# Fitting a nanobody to a fungal dehydrogenase domain

An aspartate on a target loop stands out at this site, meeting both an arginine and a tyrosine from the starting nanobody. The target is a 6-phosphogluconate dehydrogenase NADP-binding domain-containing protein from Dothideomycetes.

Target sequence: MSNTAPRAAVGIISIGEMGVGIAKLLQAYDYEVLTTTAGRSPATSKRATDAGITVLPTDAVLVETADYILSIVPPRDAIATANRIIDAYTSTSRDTTKPPLYFLDLNAIAPSTARTIESAITSRAPAIRFVDGGIIGMPPTPHNEPQSSAPSEPSSSPSTDPALASSLLTWKRPSIPVSGPHAITAAPLSGAHLATVLSIKHLSNEIGPASGLKAS

Starting nanobody: QVQLVESGGGLVQAGGSLRLSCAASGRISGYLRMGWFRQAPGKEREFVAVVGLYSDKTDYAHSVKGRFTISRDNAKNTVYLQMNSLKPEDTAVYYCAVSSAGSPVGGYDYWGQGTQVTVSS

A model of the two together, with the target as the first chain:
């Protein structure tokens, strides 16, 4: 029996080298990856479709369909990207039977910038669950080098499914520290699995600590 | 809310063809996939085919690959299942369904009432 259903839908803005790497990792673990390339070049759309990413026609459709949206953009675009998602969210009616939309800013921004994004969300789209984070390391890649010396010790995370943890050893993955009042692991259904796949670690219930760690 | 209405079922001889339709009404834009499932008497419901609403990606159960083709017409919010080279084993009630994001088991949120397909030998 073929398995045709993904675990969840993850939007990524934008589809650069890090975005593509994360998309490929997510697809390997049965996530559907979405993006919108509105206002971007045809080459950007082609890069997304070549990576198996579903290109949606508008930000409104993205906020209606995604369970998680990852912002992976140059730091100077972080606030504008958050405002795009907020604007789209307020312009449409997301199905209330769906889990809450999680918006993760994973950009190298200052804690004060992260708090600005949080304030915009809480004032204009408070139903969005904001997560402040960053990406430390290179884009995810499958291991191309043999592990001929000795295998690494397994992850020491006691809450991780051993089969999943073993499978993830076949990937080189960046660290993704996150902060804020909304833990990604609390996202219904897929949050714990997603956090394990992306190597997310929740540092603090306060906005700021994850932003401070990821200055390039 | 989404409502799904299947049509096009009926009686056909083995080797024949049928085209099923699934018309969706209501707010479809928040869903990523529409698919076809079937349930034969005394058996569990099984996957037949799925199409993405935004990507044209398709997938099929092994038992129907090469014989069935799923397609969609976005202007009509309708998904079709073209069934060729039908076999008695294809006899079932065929259901259309839509899937939202956010279900780790790949659940389908809304289902049609079904349309009977009977393939005689």
């Amino acid at each position: 029996m073929s398995n045709t259903a993904p675990r969840a839908a993850v939007g990524i803005i934008s589809i650069g080298e890090m975005g593509v790497g994360i998309a490929k990792l997510l697809q390997a673990y049965d996530y559907e990856v979405l993006t919108t390339t509105a206002g971007r070049s045809p080459a950007t759309s082609k890069r997304a479709t070549d990576a198996g990413i579903t290109v949606l026609p508008t930000d409104a459709v993205l906020v209606e369909t995604a369970d998680y949206i990852l912002s992976i953009v140059p730091p100077r675009d972080a606030i504008a990207t958050a405002n795009r998602i907020i604007d789209a969210y307020t312009s449409t009616s997301r199905d209330t039977t769906k889990p809450p939309l999680y918006f993760l800013d994973l950009n190298a921004i200052a804690p004060s910038t992260a708090r600005t994004i949080e304030s915009a969300i809480t004032s204009r789209a408070p139903a969005i669950r904001f997560v402040d984070g960053g990406i430390i390391g290179m884009p995810p890649t499958p291991h191309n080098e043999p592990q001929s010396s000795a295998p690494s010790e397994p992850s020491s995370s006691p809450s991780t499914d051993p089969a999943l943890a073993s499978s993830l050893l076949t990937w080189k993955r960046p660290s993704i520290p996150v902060s804020g009042p909304h833990a990604i692991t609390a996202a219904p259904l897929s949050g714990a699995h997603l956090a394990t796949v992306l190597s997310i670690k929740h540092l603090s219930n306060e906005i700021g600590p994850a932003s401070g760690l990821k200055a390039s | 809310q989404v409502q799904l209405v299947e049509s096009g079922g009926g009686l056909v001889q083995a080797g024949g063809s049928l085209r099923l339709s699934c018309a969706a009404s209501g707010r479809i834009s928040g869903y990523l996939r529409m698919g076809w499932f079937r349930q034969a008497p005394g058996k569990e419901r099984e996957f037949v085919a799925v199409v993405g609403l935004y990507s044209d990606k398709t997938d099929y159960a092994h038992s129907v690959k090469g014989r069935f083709t799923i397609s969609r017409d976005n202007a009509k919010n309708t998904v079709y299942l073209q069934m060729n080279s039908l076999k008695p084993e294809d006899t079932a009630v065929y259901y259309c369904a839509v899937s939202s994001a956010g279900s780790p088991v790949g659940g389908y949120d809304y289902w049609g009432q079904g349309t009977q397909v009977t393939v005689s030998s």

All structures and binding changes here are computed predictions, not laboratory measurements. Each round mutates the parent sequence, the best design so far. Numbering is sequential along each chain, and CDR1 to CDR3 are the nanobody's binding loops.

## S55T and Y108T

Q: Binder Ser55 in CDR2 rests against target Thr54, while Tyr108 in CDR3 has no steady partner. What do two threonines do?

A: They are predicted to be neutral. Thr55 keeps the same contact, probably because it resembles serine, and the parent stays.

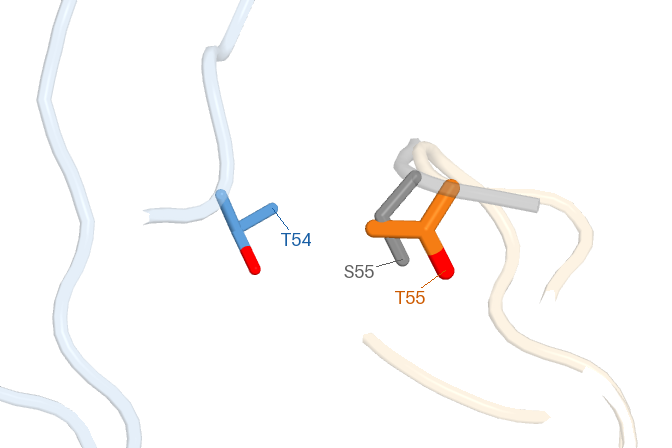
S55T beside target Thr54, with the old side chain gray, the new one orange and the target blue. Throughout, dashed lines are the polar contacts of just the one model drawn; the text counts only contacts that most of the models share.

## S29A and S100D

Q: CDR1's Ser29 hydrogen-bonds to target Glu64, and CDR3's Ser100 grazes target Lys98. How do alanine and aspartate fare?

A: The pair scores far below the parent, with no reliable pose. Losing the hydroxyl or adding charge near an acidic surface could be responsible.

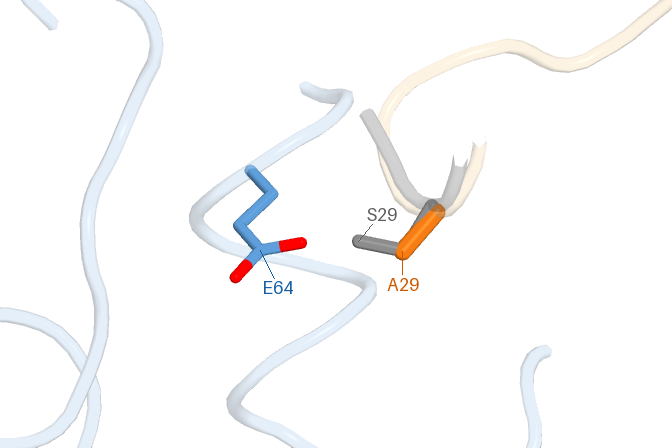
S29A beside target Glu64.

## K57Y and G102I

Q: CDR2's Lys57 hydrogen-bonds to the backbone of target Gly52, and CDR3's Gly102 bonds through its own backbone to target Asp67. What about tyrosine and isoleucine?

A: This design is expected to be a much weaker binder. It cannot be placed confidently, perhaps because isoleucine crowds a space that fits glycine.

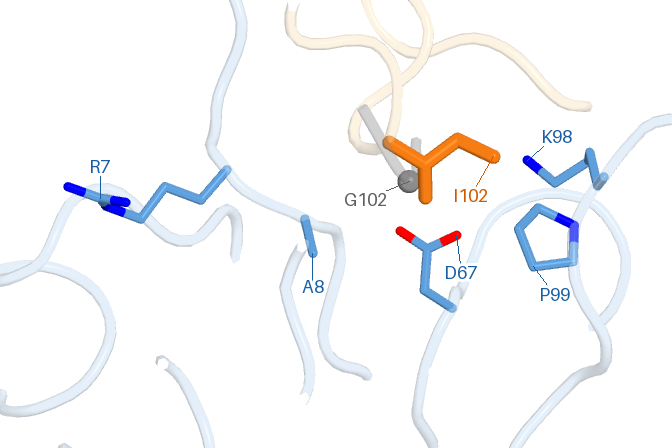
G102I among target Arg7, Asp67, Lys98 and Pro99.

## S103Y

Q: CDR3's Ser103 brushes target Pro6 and Arg7. Does an aromatic ring change things?

A: It scores level with the parent and is not kept. Tyrosine only skims those residues and target Asn3, so its bulk apparently adds little.

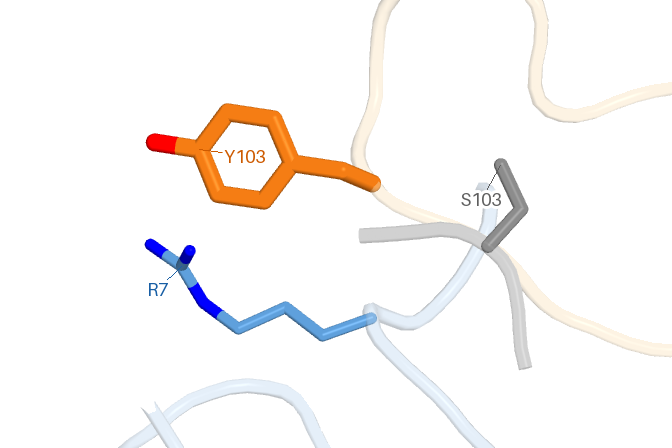
S103Y near target Arg7, with the old binder overlaid on the new pose.

## G30N and Y110F

Q: CDR1's Gly30 lightly touches target Glu64, Thr65 and Lys98, and CDR3's Tyr110 grazes target Asp95. What do asparagine and phenylalanine bring?

A: They are predicted to be tolerated, without displacing the parent. Asn30 hydrogen-bonds to the backbone of target Asp95, but there is no net gain.

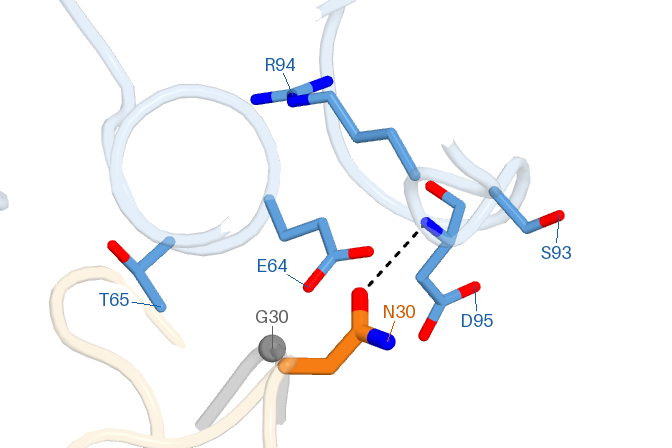
G30N near target Glu64, Thr65 and Asp95.

## G30D

Q: What if the same Gly30, beside target Glu64, becomes aspartate?

A: The mutation is predicted to be severely damaging, leaving no trustworthy pose. Since similarly sized asparagine is tolerated, repulsion from target Glu64 and Asp95 is the likely cause.

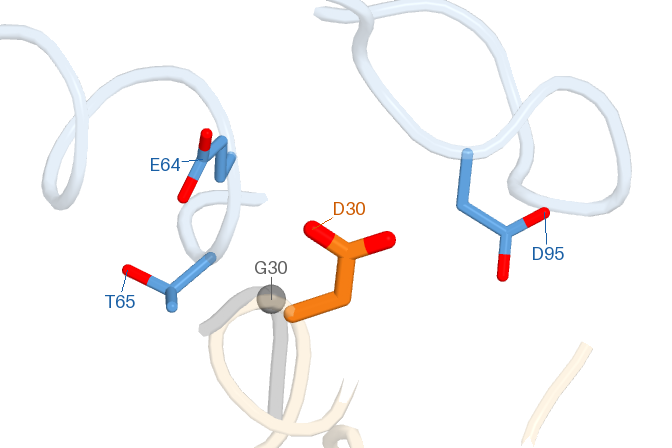
G30D near target Glu64, Thr65 and Asp95.

## S55N

Q: Binder Ser55 still lies against target Thr54. How does asparagine compare?

A: It scores above the parent and is carried forward. Asn55 hydrogen-bonds to Thr54, suggesting that its amide reaches where the shorter serine and threonine do not. Binder Gly102 gains a backbone bond to target Arg7, while binder Lys57 loses its bond.

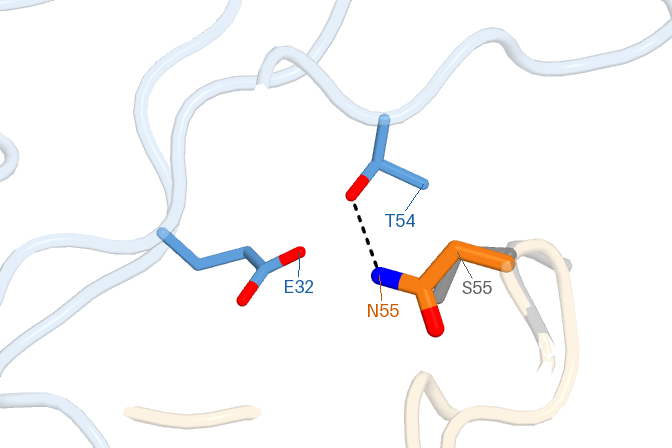
S55N with target Glu32 and Thr54.

## G107V and Y110F

Q: In CDR3, Gly107 skims target Ala5, and Tyr110 now hydrogen-bonds to target Asp95. What follows from valine and phenylalanine?

A: The pair is predicted to be deleterious. Val107 finds no steady partner, and Phe110 lacks the hydroxyl for the bond. That may matter more now than when Tyr110 merely grazed Asp95, though valine could also contribute.

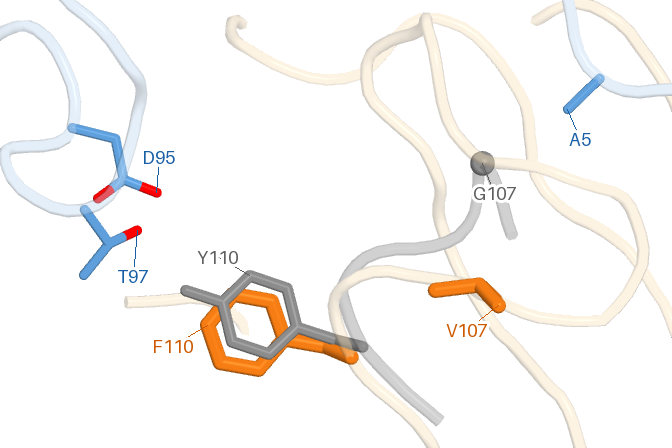
G107V and Y110F with target Ala5, Asp95 and Thr97.

## P104V and D109N

Q: CDR3's Pro104 sits against target Leu189, while its Asp109 makes no lasting contact. How do valine and asparagine do?

A: Together they are predicted to be beneficial, and both join the parent sequence. Val104 only brushes Leu189 and Asn109 remains unpartnered, so their contacts do not explain the gain.

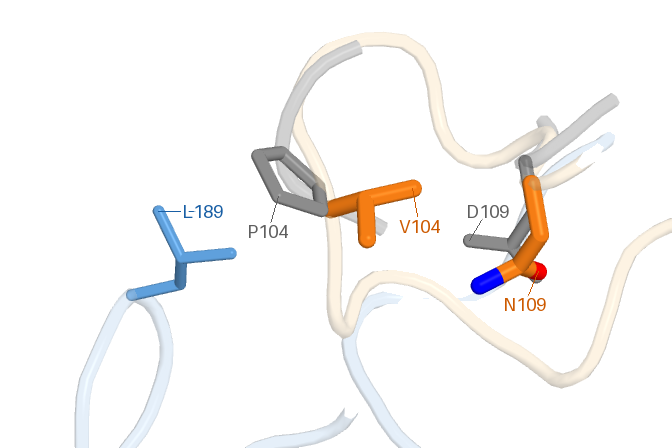
P104V and D109N with target Leu189.

## L32H

Q: CDR1's Leu32 nestles against target Leu34 and Thr65. What happens with histidine?

A: A much weaker binder is expected. No dependable pose emerges, plausibly because a polar ring suits this hydrophobic contact poorly.

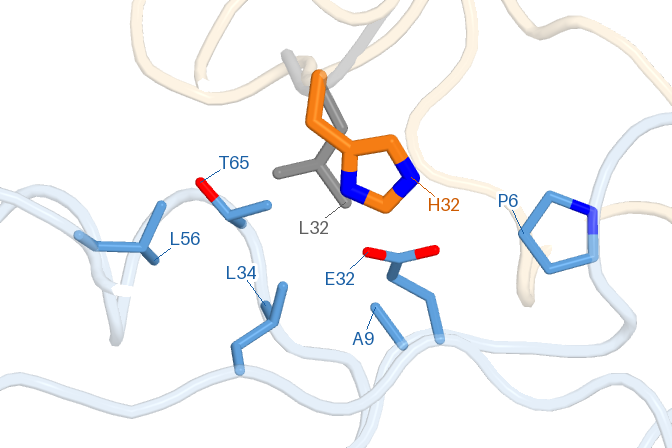
L32H among target Glu32, Leu34, Leu56 and Thr65.

## V50Y

Q: CDR2's Val50 leans on target Thr4. What does the larger tyrosine do?

A: It is predicted to be neutral, so valine stays. Tyr50 meets the same threonine, and contacts gained and lost elsewhere may cancel.

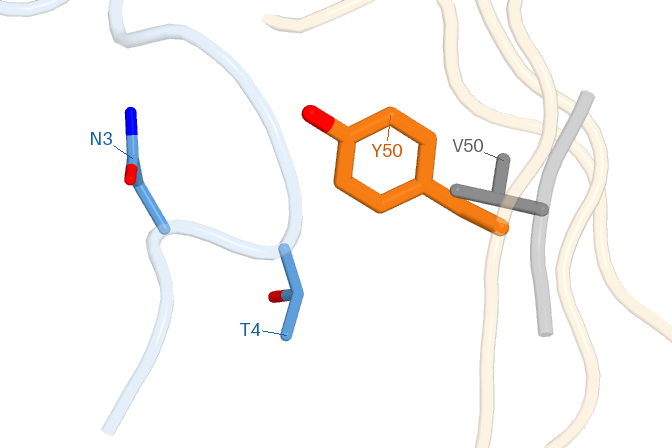
V50Y beside target Asn3 and Thr4.

## A101G and S103G

Q: In CDR3, Ala101 contacts target Ala8 and Ala9, and Ser103 grazes target Leu189. What if both become glycine?

A: The pair is predicted to be advantageous and enters the parent sequence. The glycines touch only lightly, but binder Ser100 gains hydrogen bonds to target Lys98 and the Thr65 backbone, and binder Gly102 regains its bond to target Asp67. A slimmer, more flexible loop may settle closer.

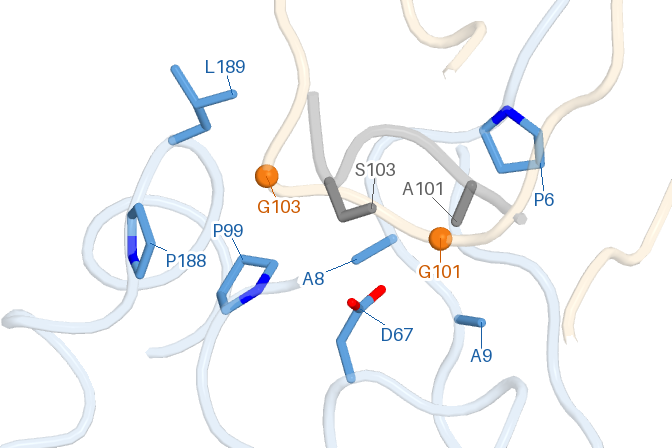
A101G and S103G near target Ala8, Ala9, Asp67 and Leu189.

## R27K and Y31K

Q: CDR1's Arg27 forms a salt bridge with target Glu64 and a hydrogen bond to target Thr92, while its Tyr31 bonds to target Asp95. How do two lysines compare?

A: They score far below the parent. Both make salt bridges, yet binder Ser100 loses its side-chain bonds and binder Leu32 leaves target Leu34. Charge pairing apparently cannot make up for the altered fit.

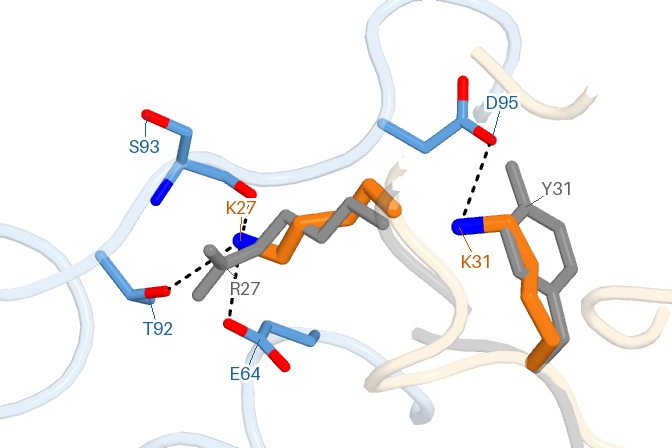
R27K and Y31K with target Glu64, Thr92, Ser93 and Asp95.

## S99T and G102F

Q: CDR3's Ser99 brushes target Ala5, and its Gly102 backbone bonds to target Asp67. What about threonine and phenylalanine?

A: This pair is predicted to be strongly deleterious. Binder Thr99 has no steady contact, and Phe102 trades the Asp67 bond for packing against target Pro99. As with isoleucine, bulk here probably displaces the loop, though neither is tested alone.

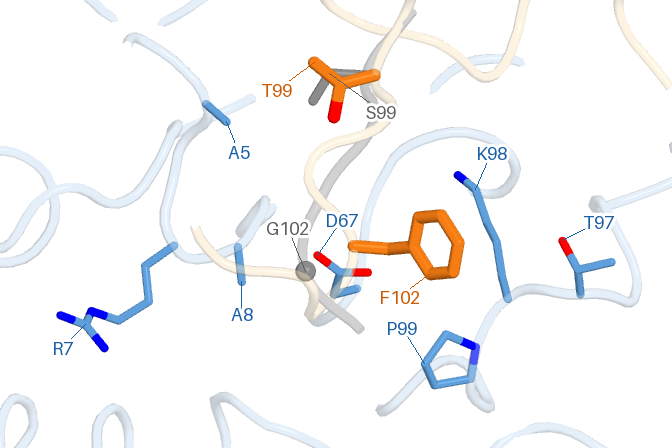
S99T and G102F near target Ala5, Asp67 and Pro99.

## S29E and N55S

Q: Binder Ser29 and Asn55 hydrogen-bond to target Glu64 and Thr54, respectively. What do glutamate and a return to serine do?

A: The design scores about even with the parent, which stays. Both bonds fade to glancing contacts, so the contacts do not explain this tolerance.

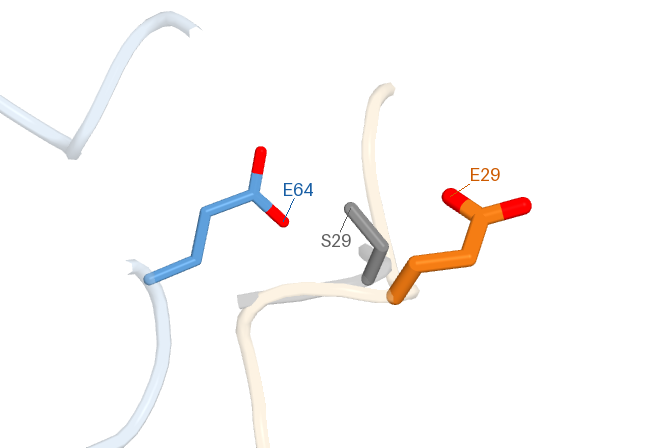
S29E beside target Glu64.

## S55N, P104V, D109N, A101G and S103G together

The best design carries these five mutations and scores far above the start, with a confidently predicted interface.

Final sequence: QVQLVESGGGLVQAGGSLRLSCAASGRISGYLRMGWFRQAPGKEREFVAVVGLYNDKTDYAHSVKGRFTISRDNAKNTVYLQMNSLKPEDTAVYYCAVSSGGGVVGGYNYWGQGTQVTVSS

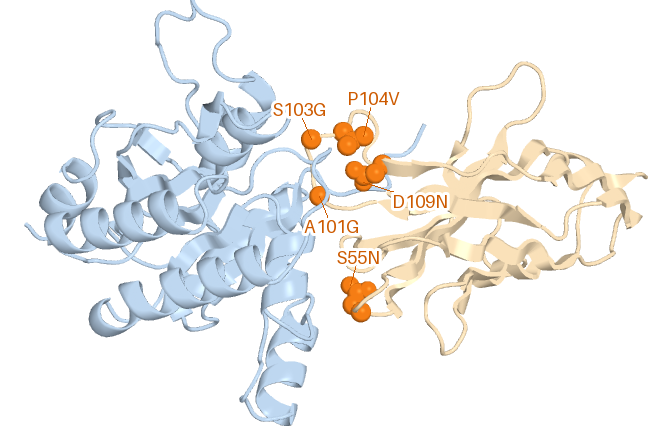
The final complex, with the target pale blue, the binder pale orange and the mutated side chains as orange spheres.

## What this target wants

In CDR1, the predictions favor Arg27 and Tyr31 facing target Glu64 and Asp95, hydrophobic Leu32 against target Leu34, and Arg33 pairing with target Glu32. In CDR2, they favor aromatic Tyr54 on target Leu56, Pro57 and Val61, with an amide at position 55 reaching target Thr54.

CDR3 does best with glycines at 101 to 103, Val105 against target Leu189, and hydroxyls at 100, 108 and 110 bonding to target Lys98, Thr4 and Asp95, respectively. The predictions argue against negative charge at binder position 30, histidine at 32, paired lysines at 27 and 31 and, probably, bulk at 102.